# Substitutions in a minibinder against probable thioredoxin-2

A methionine sits on a surface helix of probable thioredoxin-2 from Rhabditina, offering a flexible, nonpolar side chain among acidic neighbours. A 76-residue minibinder is modelled against this site, which it meets mainly with its second and fourth helices. All structures and binding effects here come from computation, and only experiments could confirm them.

Target sequence: MQKALKLGSFFARSAISVKPTLATSKMTQLRHFSHGASVFDIDSVEDFTEKVIQSSVPVIVDFHAEWCGPCQALGPRLEEKVNGRQGSVLLAKINVDHAGELAMDYGISAVPTVFAFKNGEKISGFSGVLDDEQLDDFIEDVLAA

Starting binder: DLYEALRAAAGNPLEFAITIYEYLKDYDEEEYLEIMEEIREYARERGYEDTYYRGKRIVDRYRERVRRRERLRRHQ

Backbone model:
């Protein structure tokens, strides 16, 4: 059975590092991080192509999951900051349990992971949770790119 | 060591899907389906069959995307 499966370090690393606490609080019903016009969910590859790849505005993409505690800390802060930029940047949220094939396309092995897309190409990203200054810097870099 | 990695991914459908893909990507479809049924039964017996179904959904969609890309690359 020894088909030459050469597991890359990316996937091995995800098996080790991605076990966040599964106990998310019952926050699922409080959808009140105002999903302003600049923030949207992506549920399919076709939706991603239309709203991220073909966007004329830079798009920040947040790969997250409900079982991921740190994702619950990062998401609302990203939404707040993007909504404060008056449409100069957008936020696409991808739940990896609903559209995990997109995560696999981009080699995502851990959540949260955030990418920035401009003119249809990935230009930067990070994994984990950043503080407000780091998030501001990330967004400014995306706008200046 | 597939089954140890799968058990470690219980509760995480994305890691489960990645593990399946990495170990099984070079198998033909008949072999893939046979091994997937073994994985399902193993997960059922150990209480994480839900992770299996969610992970299988992810990996099957990803496998189809990879196959589609390969067909497009070979020909216009």
């Amino acid at each position: 059975m020894q088909k030459a499966l050469k597991l890359g370090s990316f996937f091995a690393r995800s098996a080790i590092s991605v076990k966040p606490t599964l106990a998310t609080s019952k926050m699922t019903q409080l959808r009140h991080f105002s999903h302003g016009a600049s923030v949207f969910d992506i549920d399919s590859v076709e939706d991603f192509t239309e709203k991220v790849i073909q966007s004329s505005v830079p798009v920040i993409v947040d790969f997250h999951a409900e079982w991921c505690g740190p994702c619950q800390a990062l998401g609302p802060r990203l939404e707040e900051k993007v909504n404060g930029r008056q449409g100069s940047v957008l936020l696409a949220k991808i739940n990896v349990d609903h559209a995990g094939e997109l995560a696999m396309d981009y080699g995502i092995s851990a959540v949260p992971t955030v990418f920035a897309f401009k003119n249809g190409e990935k230009i930067s990203g990070f994994s984990g949770v950043l503080d407000d200054e780091q998030l501001d810097d990330f967004i400014e870099d995306v706008l200046a790119a | 060591d597939l089954y140890e990695a799968l058990r470690a991914a219980a509760g995480n459908p994305l890691e489960f899907a990645i593990t399946i893909y990495e170990y099984l990507k070079d198998y033909d479809e008949e072999e893939y389906l046979e091994i997937m049924e073994e994985i399902r039964e193993y997960a059922r017996e150990r209480g994480y069959e839900d992770t299996y179904y969610r992970g299988k959904r992810i990996v099957d969609r990803y496998r189809e995307r990879v196959r589609r890309r390969e067909r497009l690359r070979r020909h216009q």

Trial 1. Glu45Arg reverses a charge in the binder's third helix, where the glutamate has no lasting contact with the target. In the model, the substitution leaves the binder about as sticky as before. The arginine finds no steady partner either, although the binder shifts and its Arg57 gains a hydrogen bond to the backbone of target His98. The starting design remains the running best.

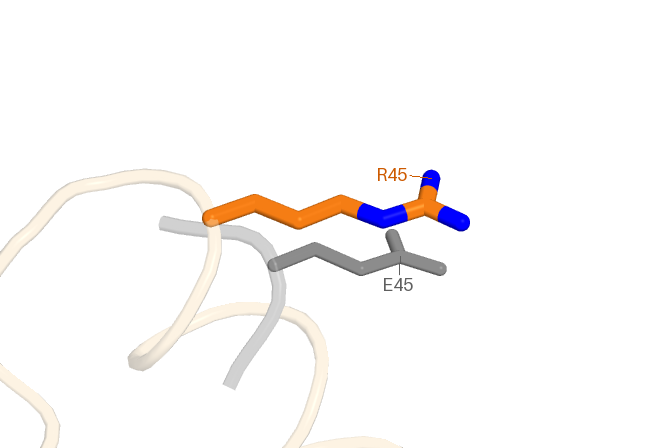
Glu45Arg, with the old side chain gray and the new one orange; target residues, blue in close-ups, are too distant to appear here. Each close-up shows one of several predicted models, with close polar atoms joined by dashes; the text follows the consensus of the predictions, so the two can differ.

Trial 2. Arg65Pro replaces a fourth-helix arginine that rests against target Val45 and Glu101 and forms a salt bridge with Asp105. Binding is predicted to be far looser than for the running best. No reliable arrangement of the complex emerges. Proline lacks the backbone amide hydrogen that a helix uses, so it probably distorts this segment as well as removing the arginine's contacts.

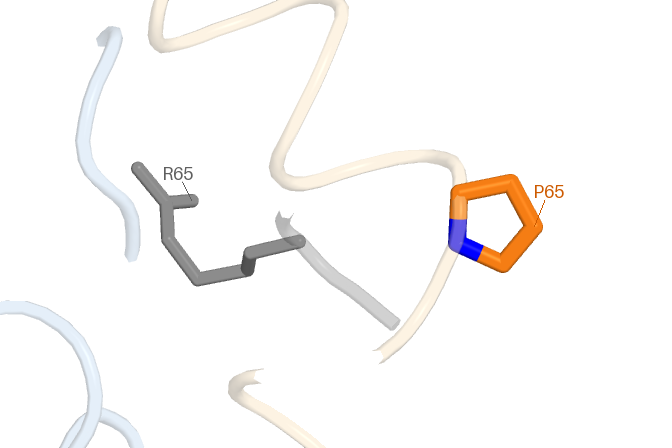
Arg65Pro, with the old binder overlaid on the new pose and no target residue near enough to draw.

Trial 3. Arg61His alters the fourth helix one turn earlier, where arginine lies along target Glu101 and pairs with its charge. The substitution is predicted to weaken binding greatly. The binder shifts, and histidine only grazes Glu101. Shorter and mostly neutral, it is probably a poor stand-in for the salt bridge.

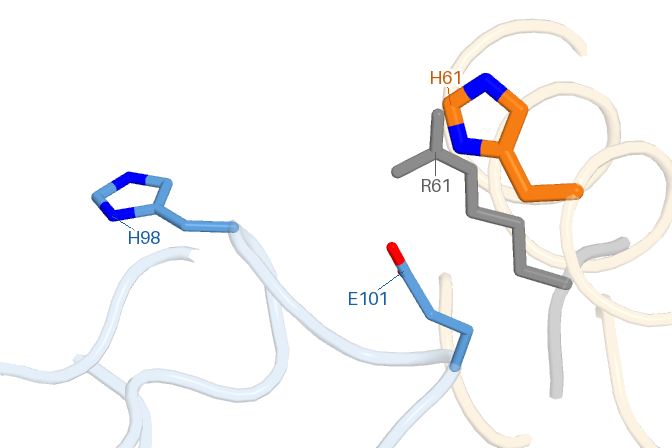
Arg61His, shown with target His98 and Glu101.

Trial 4. Ile18Val trims one carbon from a second-helix side chain that touches target Met104 and Ser109. By the computed result, it favors complex formation. Valine keeps both contacts, while the binder shifts and its Leu14 now reaches target Ser109. The smaller residue may let the helix settle more comfortably. Ile18Val is carried forward.

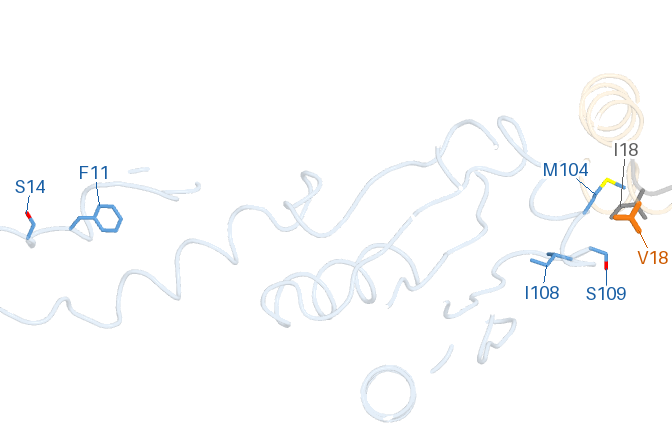
Ile18Val among target Phe11, Ser14, Met104, Ile108 and Ser109.

Trial 5. Ile58Gln puts an amide on the fourth helix, where isoleucine sits against target Gly100 and Met104. The variant is expected to engage the target far less strongly than the running best does. It cannot be placed on the target with confidence. A glycine and a methionine make a largely nonpolar surface, which probably gives glutamine little return for shedding its water.

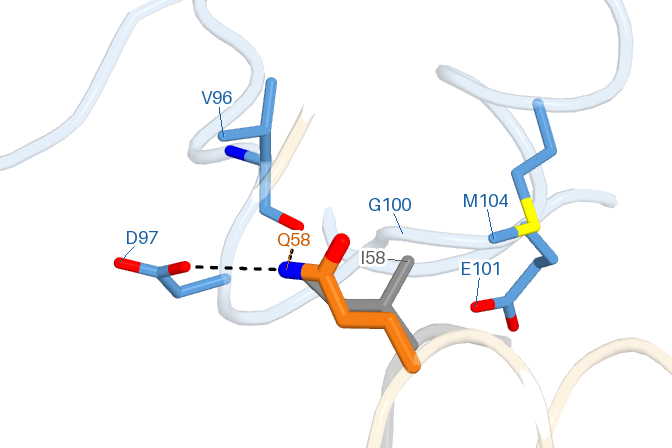
Ile58Gln, with target Val96, Asp97, Gly100, Glu101 and Met104.

Trial 6. Glu15Leu removes a charge from the second helix, at a position that only brushes target Ser109. Predicted affinity for the target improves. Leucine makes the same glancing contact, so the contacts do not explain the gain. Losing a negative charge near an acidic site could help, as could leucine's liking for helices. Glu15Leu joins Ile18Val in the running best.

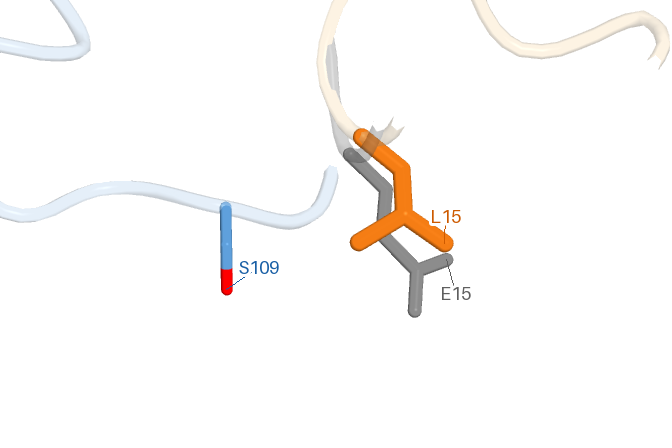
Glu15Leu beside target Ser109.

Trial 7. Leu14Ser shrinks a second-helix residue that nestles against target Val96, Ile108, Ser109 and Ala110. As modelled, this renders the binder much less sticky toward the target. No dependable bound structure results. Small, polar serine presumably leaves uncovered the mostly hydrophobic patch that leucine fills.

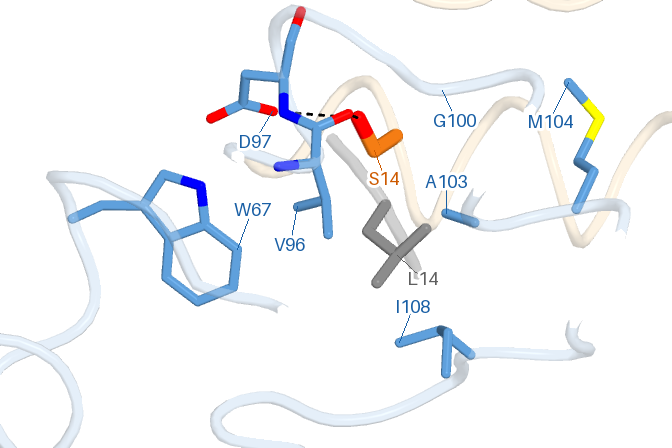
Leu14Ser, with target residues including Trp67, Val96, Ala103 and Ile108.

Trial 8. Arg57Glu reverses the charge of a fourth-helix residue that, in the running best, hydrogen-bonds to the backbone of target Asp97. The prediction is a looser complex. Glutamate has no steady partner, and binder Ile58 also loses its contact with target Met104. A carboxylate cannot donate the hydrogen bond and may be repelled by Asp97, easing the helix away.

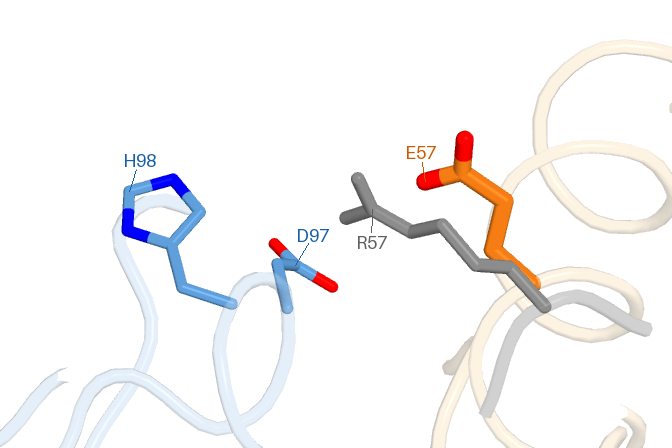
Arg57Glu near target Asp97 and His98.

Trial 9. Ile58Asn offers a shorter amide in place of the isoleucine covering target Gly100 and Met104. It is predicted to weaken binding sharply. As with glutamine, the binder's placement becomes uncertain. Two polar side chains of different lengths fare alike, which suggests that the loss of nonpolar packing matters more than reach.

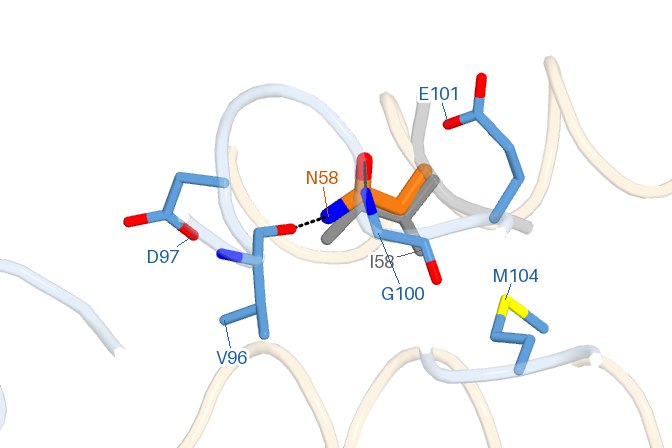
Ile58Asn, with target Val96, Asp97, Gly100, Glu101 and Met104.

Trial 10. Ala17Phe adds an aromatic ring to the second helix, where alanine just reaches target Met104. The calculation indicates that this strongly disfavors complex formation. It yields no trustworthy binding mode. A light contact need not mean spare room, and the ring may collide with the target or with the binder's own helices.

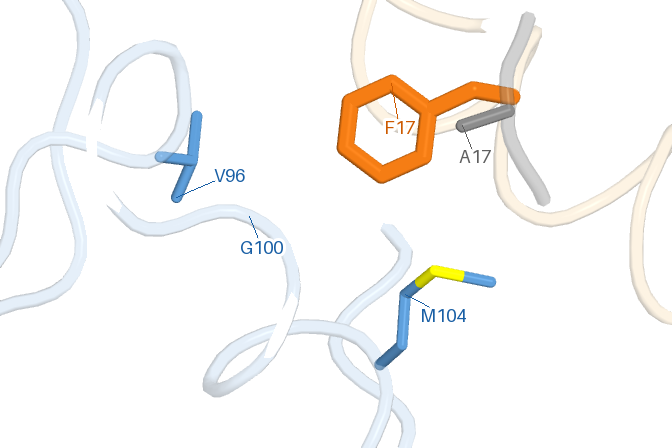
Ala17Phe, shown with target Val96, Gly100 and Met104.

Trial 11. Leu14Met exchanges one hydrophobic residue for another at the contact with target Val96, Ile108, Ser109 and Ala110. The modelled variant engages the target far less strongly than the running best does. No convincing complex is found. Hydrophobicity alone seems insufficient here, and leucine's compact branching may fit where a longer, more flexible chain does not.

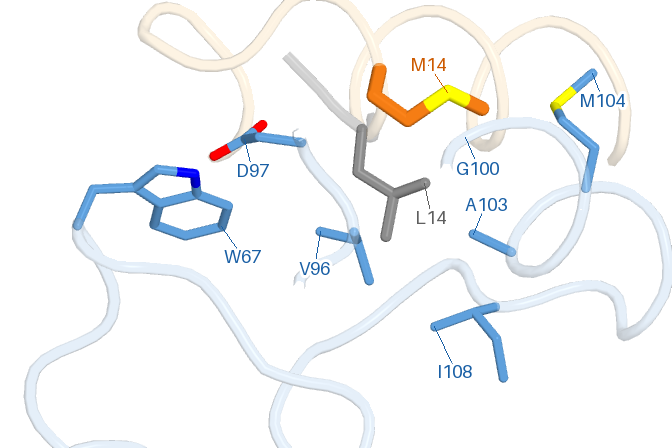
Leu14Met, with target residues including Trp67, Val96, Met104 and Ile108.

Trial 12. Arg65Thr shortens the binder residue that touches target Val45 and Glu101 and pairs with Asp105. Computed affinity falls. Threonine retains only a faint contact with Glu101. It is probably too short to cover this stretch of the target, and its branching next to the backbone is not ideal in a helix.

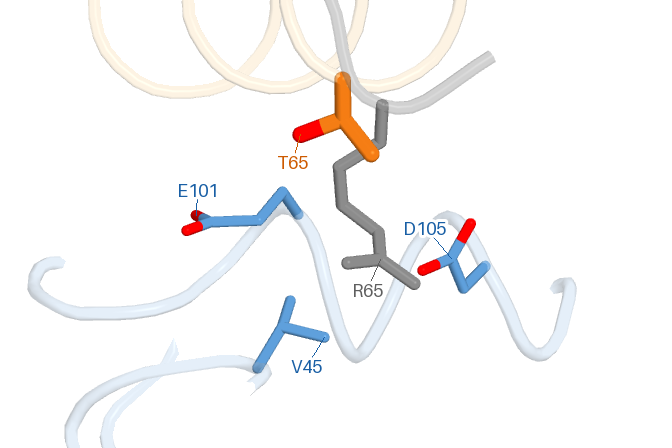
Arg65Thr, with target Val45, Glu101 and Asp105.

Trial 13. Val18Tyr places a large aromatic residue where the binder's valine meets target Met104 and Ser109. In the model, it makes the binder far less sticky. Tyrosine keeps both contacts and adds target Gly107, a reminder that touching more residues does not guarantee a better fit. Its bulk may prevent the seating that valine allows.

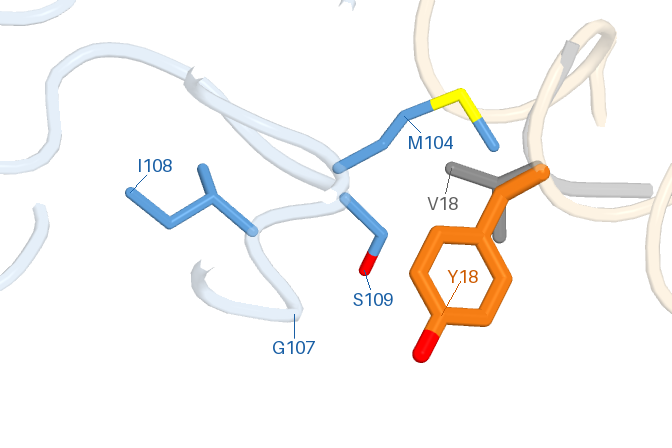
Val18Tyr beside target Met104, Gly107, Ile108 and Ser109.

Trial 14. Leu14Phe enlarges the binder side chain lying against target Val96, Ile108, Ser109 and Ala110. The complex is expected to be much looser than with the running best. The ring gains target Gly100, Ala103 and Met104 but gives up Ala110, and binder Ile58 loses its hold on Met104. Phenylalanine appears to spread into space that the fourth helix needs.

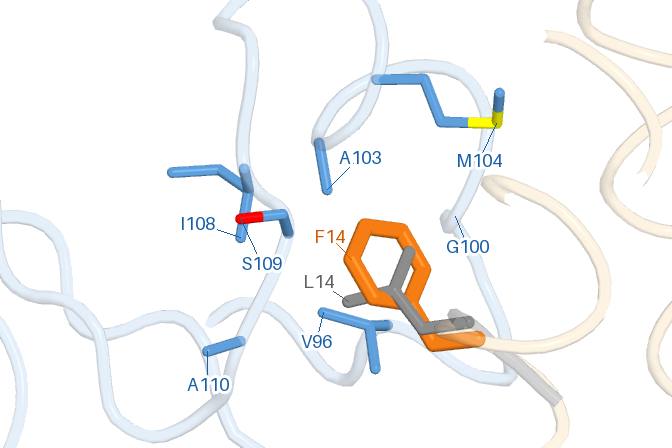
Leu14Phe among target Val96, Gly100, Ala103, Met104, Ile108, Ser109 and Ala110.

Trial 15. Val18Phe brings a ring without a hydroxyl to the binder's contact with target Met104 and Ser109. It is predicted to weaken binding, though less severely than tyrosine. Phenylalanine touches target Gly107 and Ser109 but no longer Met104. Isoleucine and both aromatics all trail valine, consistent with limited room here.

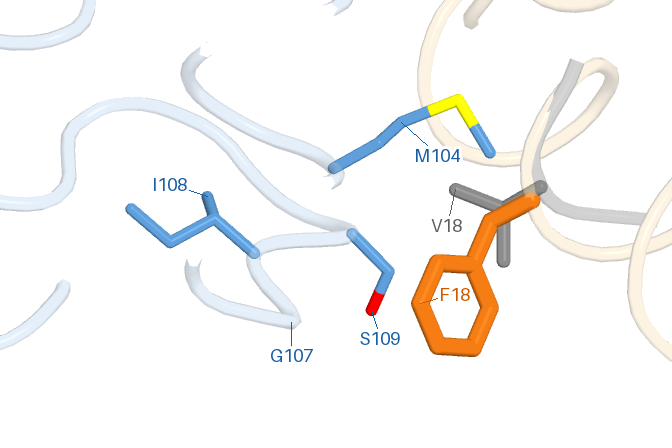
Val18Phe beside target Met104, Gly107, Ile108 and Ser109.

Trial 16. Asn12Arg changes the loop just before the binder's second helix, where asparagine leans on target Trp67. According to the prediction, it strongly disfavors complex formation. The binder has no well-defined position, so there are no new contacts to interpret. Asparagine often caps the start of a helix, and arginine may disturb that local shape or crowd the tryptophan.

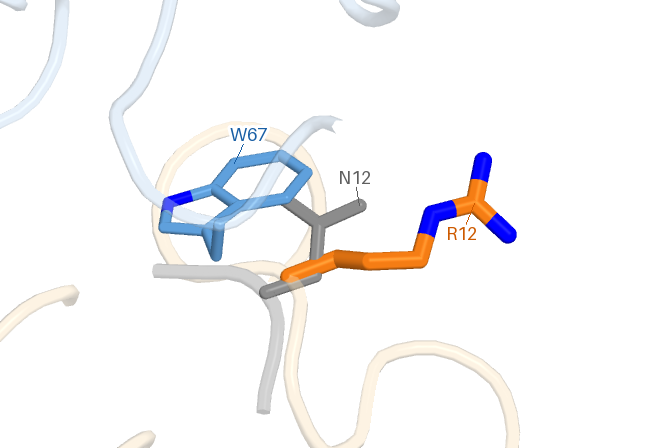
Asn12Arg next to target Trp67.

Trial 17. Leu15Gln puts a neutral polar residue where the binder's leucine skims target Ser109. The variant is computed to engage the target less strongly than the running best does. Glutamine skims Ser109 too, so the contacts again offer no explanation. Since leucine beats both glutamate and glutamine, its advantage probably goes beyond removing a charge.

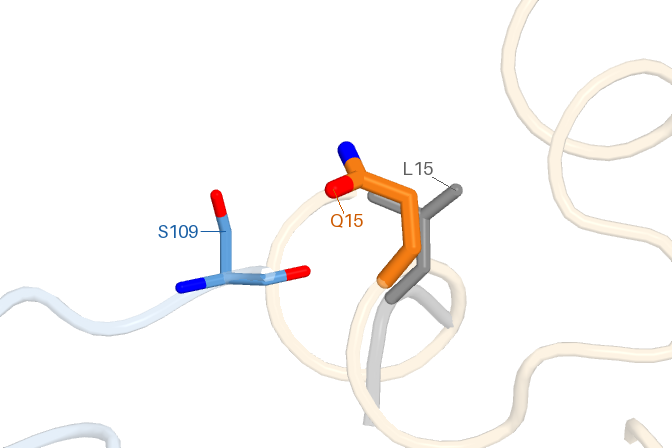
Leu15Gln beside target Ser109.

Trial 18. Arg65Met puts an uncharged chain in place of the arginine that contacts target Val45 and Glu101 and forms a salt bridge with Asp105. Predicted affinity improves. Methionine gives up Val45 and the salt bridge but lies against both Glu101 and Asp105. Taken with proline and threonine, this suggests that a long, helix-friendly side chain matters more than charge here, perhaps because binder Arg69 also pairs with Asp105. Arg65Met is carried forward.

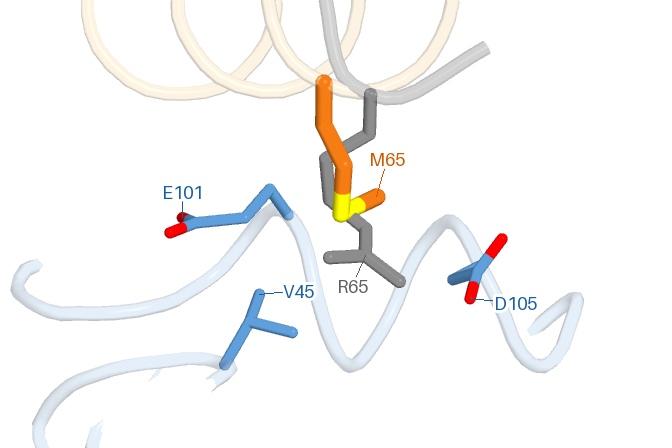
Arg65Met, with target Val45, Glu101 and Asp105.

Trial 19. Arg61Val swaps a short hydrophobic residue for the binder arginine that rests on target Glu101 and pairs with its charge. As modelled, the binder becomes far less sticky. Its location on the target is no longer well determined. Like histidine, valine lacks arginine's reach and dependable positive charge, and either loss could be responsible.

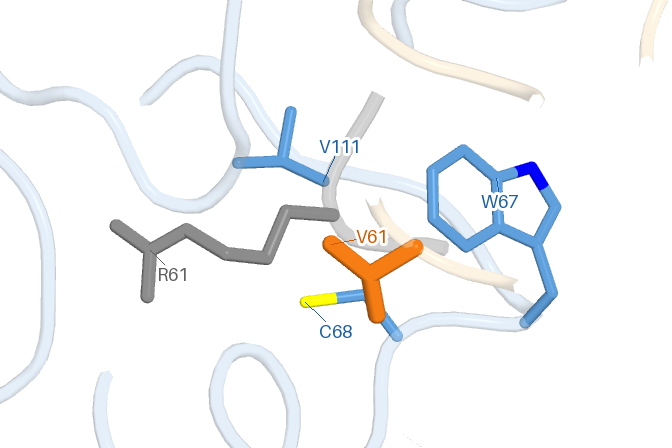
Arg61Val, with the old binder overlaid on the new pose and target Trp67, Cys68 and Val111 drawn.

The best design overall carries Glu15Leu, Ile18Val and Arg65Met. It is predicted to bind far better than the starting design, and its interface is modelled with confidence.

Final binder: DLYEALRAAAGNPLLFAVTIYEYLKDYDEEEYLEIMEEIREYARERGYEDTYYRGKRIVDRYREMVRRRERLRRHQ

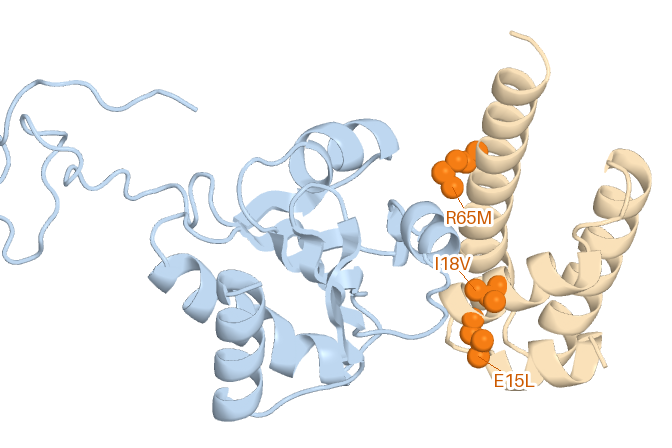
The whole final complex, with the target pale blue, the binder pale orange, and the Glu15Leu, Ile18Val and Arg65Met side chains as orange spheres.

Against this target, the predictions favor a closely fitted nonpolar centre. Binder position 14 does best with leucine, which in the final model touches target Trp67, Val96, Ala103 and Ile108 through Ala110; smaller, more flexible and aromatic replacements all fare much worse. Target Met104 is surrounded by binder Val18, Tyr21, Ile58 and Tyr62, although the two tyrosines are untested. The preference is for small side chains at binder positions 17 and 18 and a hydrophobic one at 58. Nearby, binder Asn12 is worth keeping against target Trp67, and leucine is favored at position 15 despite little contact.

Along the target's acidic edge, the predictions favor binder Arg61 for its salt bridge to Glu101 and binder Arg57 for its hydrogen bond to the Asp97 backbone. Binder position 65 does best with a long, uncharged methionine, while the untested Arg69 pairs with target Asp105. The changes to avoid are rings at binder positions 14, 17 and 18, polar residues at 14, 15 and 58, a negative charge at 57, shorter neutral residues at 61, and proline or threonine at 65.